User: The target is hemerythrin from Cyanophyceae, and the binder is a nanobody. How does the starting design sit?
Target sequence: MATWNESLKIGVPLIDVQHQQLFDQMDLLVDSIRNKKDFKQIKNILHFLKMYVANHFGYEEQCMHLYKCPMAGQNQLAHLYFNKRLTEIEVLVDSAQSLDHVADKVSQELIHWFVNHVRGIDSNLGPCAQPTG
Starting nanobody sequence: QVQLQESGGGLVQPGGSLRLSCAASGSISSIDAIGWYRQAPGKQRELVAAILDESLKYYADSVKGRFTISRDNAKNTVYLQMNSLKPEDTAVYYCTANDFGYNLQYWGQGTQVTVSS

Predicted starting complex, target first:
């Protein structure tokens, strides 16, 4: 089942597309680990995810800076936290003999966290970026 | 639930140095990051620096190379060493703490830093 759904939209079209892609890639990572795909395939998904996260966070942070969103600082700190968690997952994938527990860590520490981040912080970008009528 | 006490502010000449301290107490085991915001008169608050751990720190572009954030875990205290201070660094500096798991942010009362010749 896909994590992305319409209730996660924040109303900024490019960011909504990026959020959907991020959730799709994290879901693919979890599915690939649980279906026992070889480590090369899993590492390739993880490397793409890392690159896409970096680009997405950079774009989102620029938007919040441009529109002087009050959550911009908290958002930057949250992104540092997520990158730390993602790096810890990468280390586990690189060093593990078995990935049996890694899928649960991705689900709990990346996917669930990112849902809450989108709902709690990123949702403020839509109202912040819209001129008042 | 989390209490933050700032100290170390004051008046300093341009080019001078100050060290701010932030002592954290209360339910601090869930705090992921401690940092410093500043607010100059008539301006928005801006994030100046933050520390998640010794290898993961944030600095605003305006303070990179001049400010250093550090943490003494035994004392639950975060320090902001501010060197080569400029008049534009004049602001109230607030210690903040973040619990990213619950999207909570805690604030200290602020300490005034004034850089004036």
């Amino acid at each position: 089942m896909a994590t992305w759904n319409e209730s996660l939209k924040i109303g900024v079209p490019l960011i909504d597309v990026q959020h959907q892609q991020l959730f799709d890639q994290m879901d693919l990572l979890v599915d690939s680990i649980r279906n026992k795909k070889d480590f090369k395939q899993i590492k390739n998904i993880l490397h793409f995810l890392k690159m896409y996260v970096a680009n997405h966070f950079g774009y989102e942070e620029q938007c919040m800076h441009l529109y002087k969103c009050p959550m911009a600082g908290q958002n930057q700190l949250a992104h540092l936290y997520f990158n730390k968690r993602l790096t810890e997952i990468e280390v586990l994938v690189d060093s593990a003999q078995s990935l049996d527990h890694v899928a649960d860590k991705v689900s709990q520490e990346l996917i669930h966290w990112f849902v809450n981040h989108v709902r709690g912080i990123d949702s403020n970008l839509g109202p912040c970026a819209q001129p008042t009528g | 639930q989390v209490q933050l006490q700032e100290s170390g502010g004051g008046l300093v000449q341009p080019g001078g140095s100050l060290r701010l301290s932030c002592a954290a107490s209360g339910s601090i085991s869930s705090i992921d990051a401690i940092g410093w915001y500043r607010q100059a008169p008539g301006k928005q608050r801006e994030l100046v620096a933050a520390i998640l751990d010794e290898s993961l720190k944030y600095y605003a572009d305006s303070v990179k190379g001049r400010f250093t954030i550090s943490r003494d875990n035994a004392k639950n205290t975060v320090y902001l060493q501010m060197n080569s201070l400029k008049p534009e660094d004049t602001a109230v500096y607030y210690c903040t703490a973040n619990d990213f798991g619950y999207n909570l942010q805690y604030w200290g009362q602020g300490t005034q830093v004034t850089v004036s010749s």

Model: It lies across the target's helices, with a greasy centre at target residues L77, L80 and Y81. From the binder, CDR2 supplies A50 against L77, L52 against L80 and Y81, and L56 against L80 and K84. D53 forms a salt bridge with K84, and Y58 hydrogen-bonds to Q76. In CDR3, F100 packs against L77, A78 and Y81; in CDR1, D32 rests on Y81. Framework residue L47 covers G73 and L77, while the Y37 side chain hydrogen-bonds to the backbone of Q74. Everything here, structures and outcomes alike, is a model's prediction; nothing has been measured in a laboratory.

User: Take A50I in CDR2 together with F100V in CDR3. Is this pair predicted to be a step backward?

Model: Yes, predicted binding worsens greatly, so the starting design remains the best design so far. A50 and F100 both pack on L77, but the model finds no reliable placement for the variant. Bulkier isoleucine may crowd the site while smaller valine fills less of it; the two effects can't be separated.

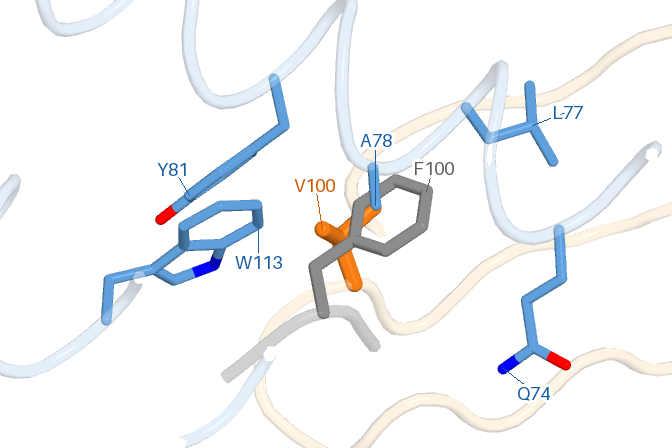
Close-up of F100V near target residues L77, A78 and Y81, with the old side chain gray, the new one orange and the target blue. Here and below, any dashes link polar atoms that lie close in one sampled model; only those that persist from model to model count as bonds in the text.

User: Next is S55R, in CDR2. What is the net effect on predicted binding?

Model: A net gain, so S55R is carried forward. Neither S55 nor R55 has a steady contact with the target. Y37 now hydrogen-bonds to the Q74 side chain, but the contacts don't show how a mutation at position 55 would bring that about, or whether it accounts for the gain.

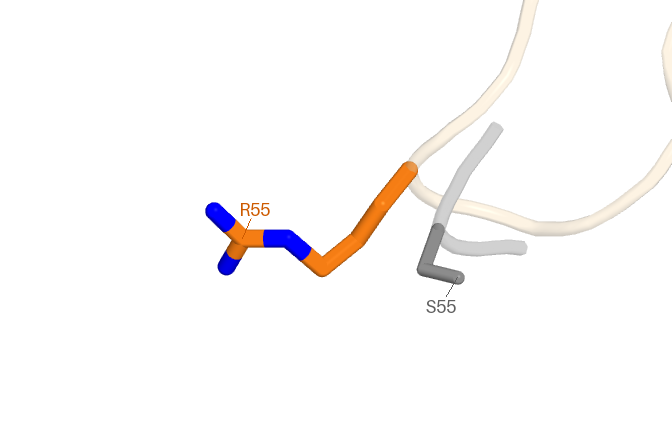
Close-up of S55R, with no target residue close enough to be drawn.

User: Now D32L in CDR1 and N98V at the start of CDR3. How is this variant predicted to bind, compared with the best design so far?

Model: Far more weakly, so the best design so far stands. D32 packs on Y81, and N98 only grazes Q74 and L77. With both changed, the binder's position can't be modelled with confidence. Both mutations swap a polar side chain for a greasy one, which may suit these spots poorly, but neither is tested alone here.

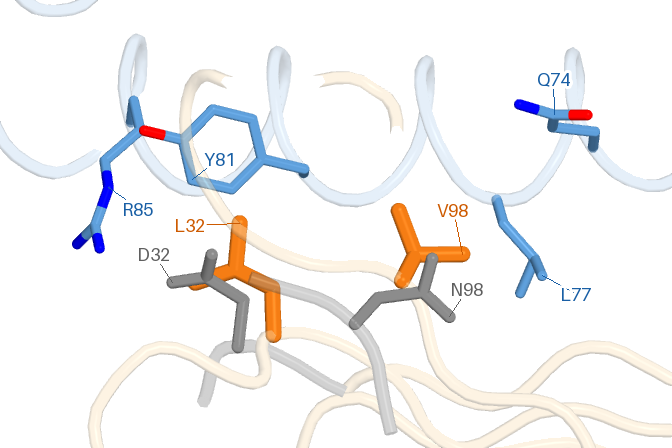
Close-up of D32L and N98V near target residues Q74, L77 and Y81.

User: L52A and Y58F both fall in CDR2. Where does the variant stand in predicted binding?

Model: Far behind the best design so far, which is kept. In that design L52 packs on L77, L80 and Y81, and Y58 on G73 and Q76. The variant has no trustworthy modelled pose. Alanine probably leaves much of the greasy centre unfilled, and phenylalanine lacks tyrosine's hydroxyl; their shares are unknown.

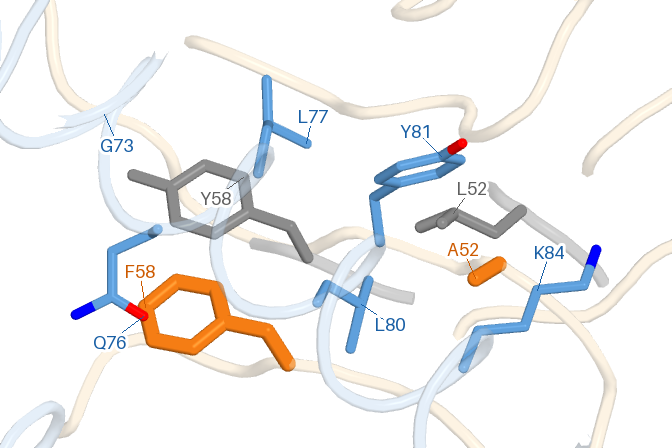
Close-up of L52A and Y58F near target residues G73, Q76, L77, L80 and Y81.

User: Consider F100L alone, in CDR3. Would it be a step backward?

Model: Yes, predicted binding worsens, and F100 stays. L100 still packs on Y81, and its backbone hydrogen-bonds to W113, but the packing on L77 and A78 is gone. The likely reason is that lost greasy contact, which the new hydrogen bond doesn't seem to repay.

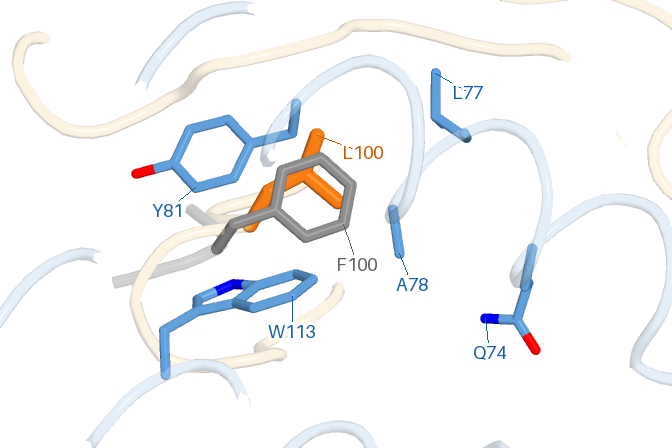
Close-up of F100L near target residues L77, A78, Y81 and W113.

User: N98G, on its own, strips the side chain from that CDR3 position. What is the net effect on predicted binding?

Model: A large net loss, so N98 stays. The model can't place this variant confidently. N98 makes only light contact with Q74 and L77, too little to explain so large a drop. Glycine's extra flexibility may disturb the loop, but that is a guess.

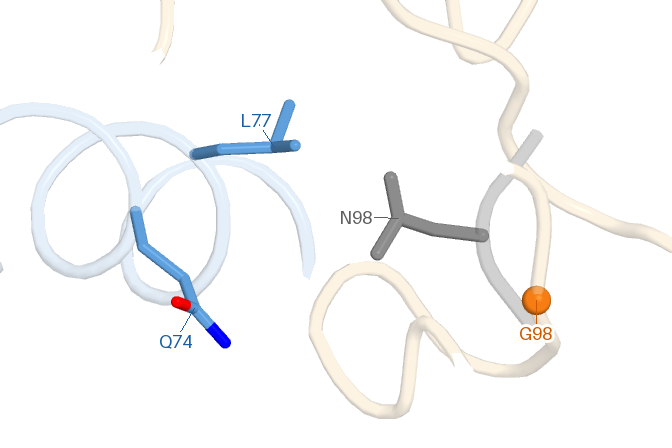
Close-up of N98G near target residues Q74 and L77.

User: L52T and F100S put small, polar side chains in CDR2 and CDR3. How does the variant compare?

Model: It is predicted to bind far more weakly, and the best design so far is unchanged. L52 and F100 both pack on L77 and Y81, and without them the model settles on no dependable pose. Small hydroxyl-bearing side chains probably fill this greasy centre poorly, though the pair doesn't show which loss matters more.

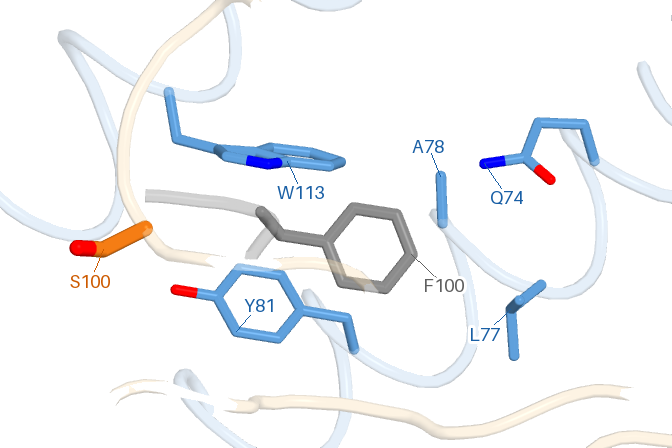
F100S laid onto the earlier design's pose, near target residues L77, A78, Y81 and W113.

User: With Y58S, only the CDR2 tyrosine changes. Where does this variant stand?

Model: Far behind the best design so far in predicted binding, so Y58 is kept. Y58 packs on G73 and Q76; with serine there, the predicted pose is no longer reliable. Serine keeps a hydroxyl but loses the aromatic ring, so the ring's bulk is probably needed.

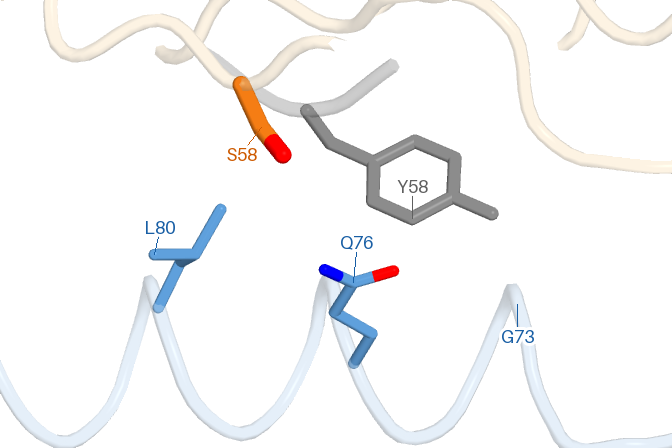
Close-up of Y58S near target residues G73, Q76 and L80.

User: G101L and Y102E are neighbours in CDR3. Would the pair be a step backward?

Model: No, a step forward in predicted binding, and both mutations are carried forward. G101 only brushes Y81. L101 comes lightly near Y81, Q108, E109, H112, W113 and N116, while neither Y102 nor E102 has a steady contact. Leucine's added greasy surface may help, but the pair leaves the credit unassigned.

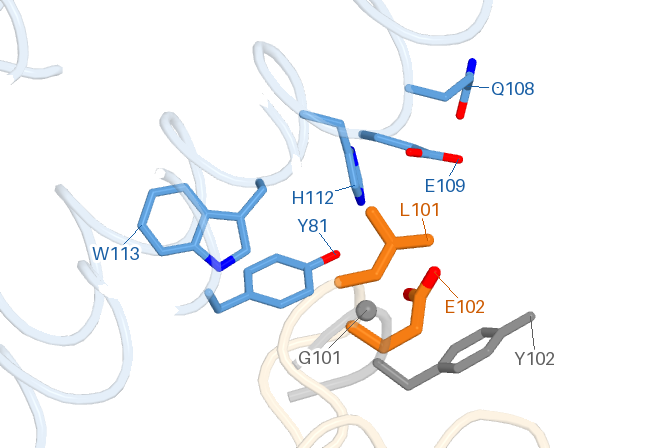
Close-up of G101L and Y102E near target residues Y81, Q108, E109, H112 and W113.

User: L52R and D53E sit side by side in CDR2. What is the net effect on predicted binding?

Model: A large net loss, and neither is kept. L52 packs on L77, L80 and Y81, and D53 forms the salt bridge with K84. The variant yields no confident placement. Arginine's charge probably suits the greasy centre badly. Glutamate keeps the negative charge but is longer, and its own effect is unknown.

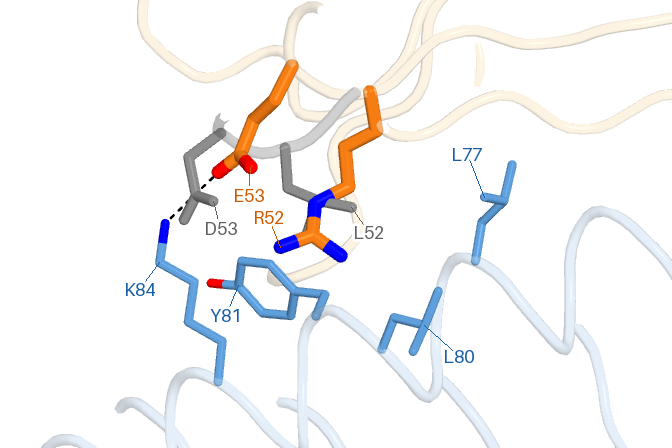
Close-up of L52R and D53E near target residues L77, L80, Y81 and K84.

User: L56K, also in CDR2, is a single mutation. How does it compare with the best design so far?

Model: It is predicted to bind more weakly, so L56 stays. L56 packs on both L80 and K84, whereas K56 keeps only K84. That gives up a greasy contact and brings two positive charges together, a plausible reason for the drop.

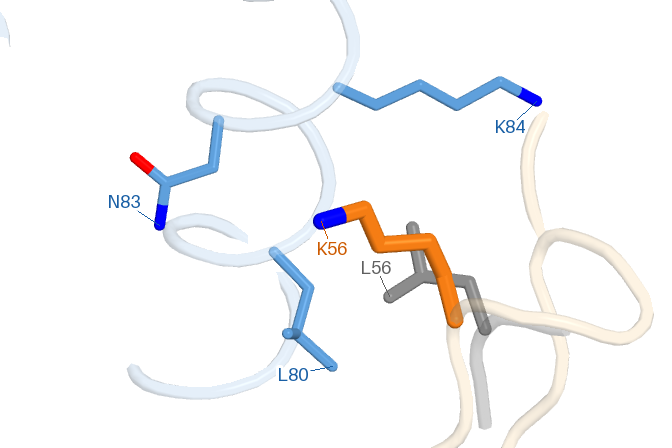
Close-up of L56K near target residues L80, N83 and K84.

User: Y58D in CDR2 comes with L101A in CDR3. Where does this variant stand?

Model: Far behind in predicted binding, and the best design so far remains. This time the pose is modelled confidently. D58 hydrogen-bonds to Q76 and packs on L80, but A101 only skims W113 and N116, and A33 and L52 both lose their packing on L77. The weaker greasy contact probably matters more than the hydrogen bond, though the mutations aren't separated.

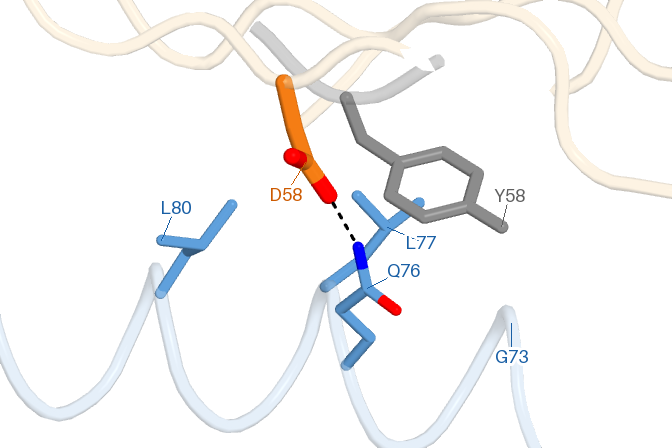
Close-up of Y58D near target residues G73, Q76, L77 and L80.

User: L52F in CDR2 and F100R in CDR3 alter two of the central contacts. Would that be a step backward?

Model: Yes, predicted binding worsens greatly, and both original residues stay. No reliable pose emerges. Phenylalanine is still greasy but bulkier than leucine, and arginine brings charge to a position that packs on L77, A78 and Y81. Either could be at fault.

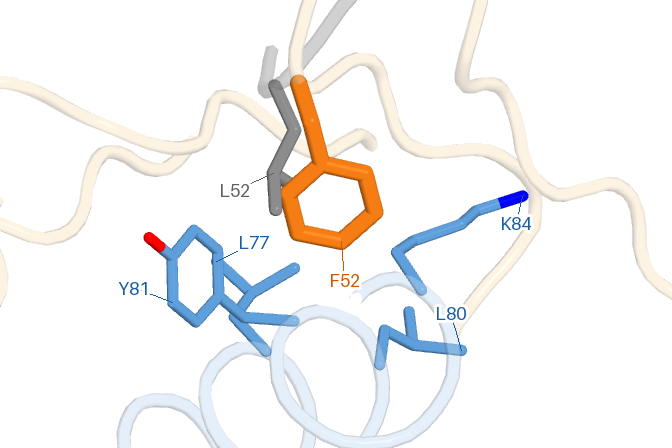
Close-up of L52F near target residues L77, L80, Y81 and K84.

User: F100L returns, now with A33T in CDR1 and with L101 and E102 already in place. What is the net effect on predicted binding?

Model: A net loss, so neither mutation is kept. T33 still packs on L77, but L100 touches only Y81, without L77 or A78. L101 gains packing on W113 and a backbone hydrogen bond to N116, and E102 hydrogen-bonds to H112. The lost greasy contact at position 100 may outweigh these gains, though A33T could contribute.

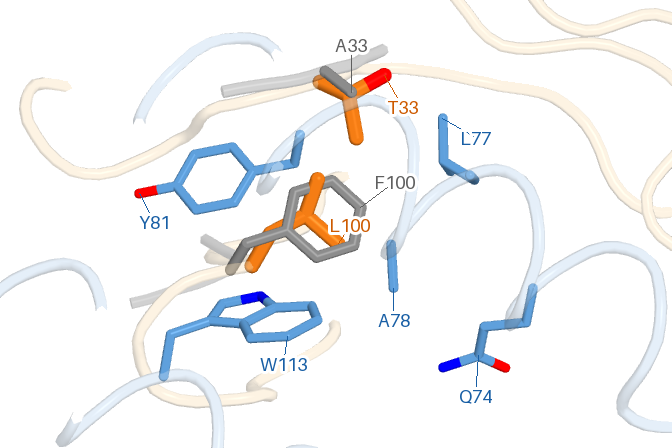
Close-up of F100L and A33T near target residues L77, A78, Y81 and W113.

User: Pair F100L with I28T in CDR1 instead. How does that variant compare?

Model: It is predicted to bind more tightly, and both mutations are carried forward. Here L100 keeps its packing on L77 and Y81, losing only A78, and its backbone still hydrogen-bonds to W113. L101 packs on Y81 and W113, and its backbone hydrogen-bonds to N116. Y37 loses its bond to Q74. Retained contact with L77 may be what separates this from the earlier F100L variants. T28 touches nothing on the target, so its role is unclear.

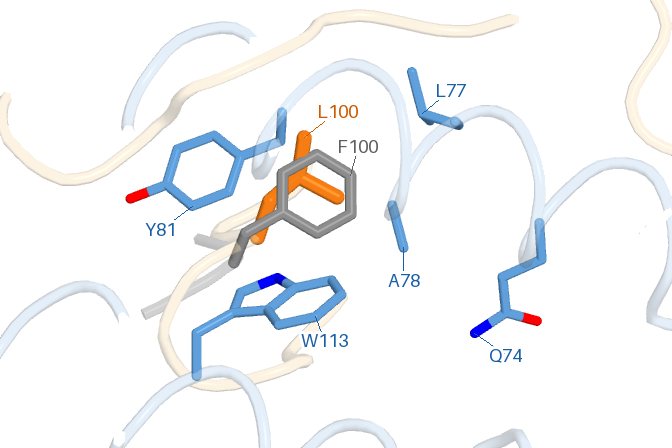
Close-up of F100L near target residues L77, A78, Y81 and W113.

User: N103M changes the far end of the CDR3 contact. Where does it stand?

Model: Level with the best design so far in predicted binding, so N103 is kept. N103 packs on I121; M103 packs on N116, G120 and I121. Methionine's longer, greasier side chain reaches more of the target, but that brings no clear predicted benefit.

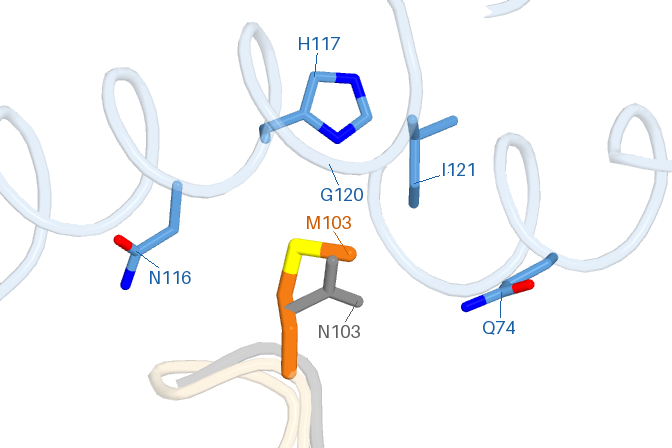
Close-up of N103M near target residues N116, G120 and I121.

User: D32Y in CDR1 joins L52E in CDR2. Would this be a step backward?

Model: Yes, predicted binding worsens greatly, and the best design so far holds. D32 packs on Y81, and L52 on L77, L80 and Y81; the variant can't be placed with confidence. Glutamate's charge is probably a poor match for the greasy centre, while the effect of D32Y can't be isolated.

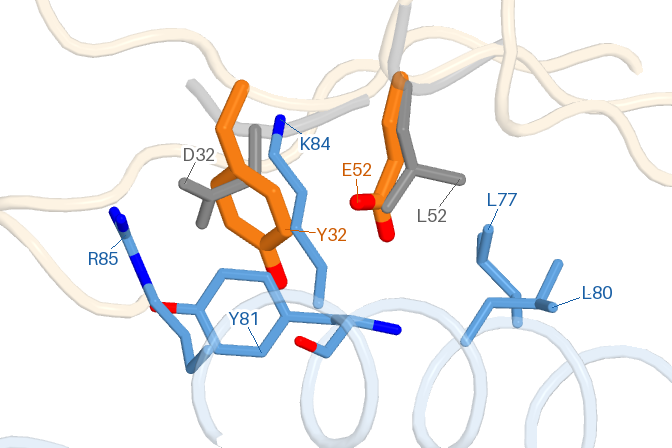
L52E and D32Y laid onto the earlier design's pose, near target residues L77, L80, Y81 and K84.

User: L100F and L101G restore two of the starting CDR3 residues. What is the net effect on predicted binding?

Model: A net loss, so both leucines stay. F100 regains A78 and keeps L77 and Y81, but the backbone hydrogen bond to W113 goes. G101 barely meets Y81, giving up E109, H112, W113 and N116, and E102 loses H112. Losing the leucine side chain at 101 is a likely cause, though the two changes came together.

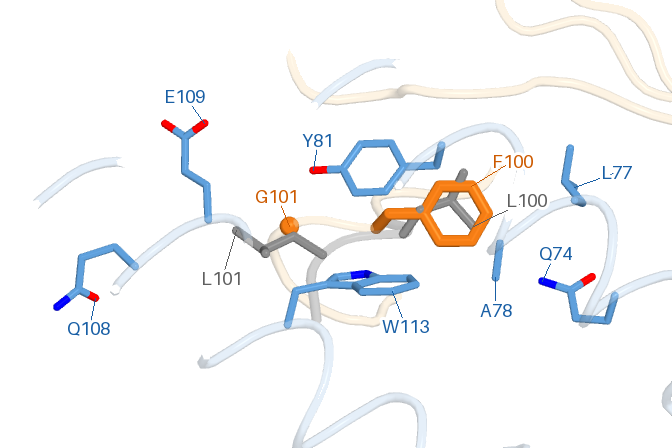
Close-up of L100F and L101G near target residues L77, A78, Y81, E109 and W113.

User: Which design is best overall?

Model: The one carrying I28T, S55R, F100L, G101L and Y102E, predicted to bind far better than the starting design.
Final nanobody sequence: QVQLQESGGGLVQPGGSLRLSCAASGSTSSIDAIGWYRQAPGKQRELVAAILDERLKYYADSVKGRFTISRDNAKNTVYLQMNSLKPEDTAVYYCTANDLLENLQYWGQGTQVTVSS

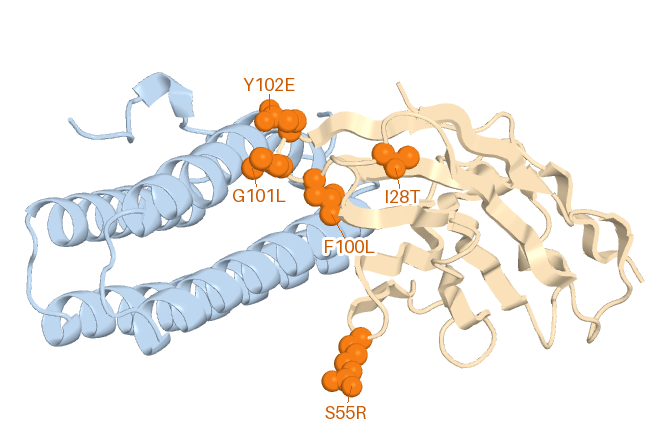
The whole final complex, with the target pale blue, the binder pale orange, and the side chains that differ from the start shown as orange spheres.

User: What does this target want from a binder?

Model: The predictions favor a greasy core against L77, L80 and Y81, with polar contacts around it. Binder position 52 is best left as leucine: alanine, threonine, arginine, phenylalanine and glutamate all coincide with large losses, though always beside another mutation. Position 56 also favors leucine over lysine. Position 58 wants tyrosine; serine alone is very costly, and phenylalanine and aspartate fare badly in pairs.

At position 100, keep a large greasy side chain. Leucine does well only in the variant where it still reaches L77, while valine, serine and arginine appear only in badly weakened pairs. Leucine at 101 can cover W113 and its neighbours, and glutamate at 102 can reach H112, but neither benefit is isolated.

Keep N98, since glycine alone is predicted to be very harmful, even though its contacts don't explain why. Keeping D32 and D53 is the cautious choice, as their replacements were tested only in pairs. Position 103 tolerates asparagine or methionine. Arginine at 55 is favored without a visible contact to explain it, a reminder that a contact list doesn't capture everything behind a prediction.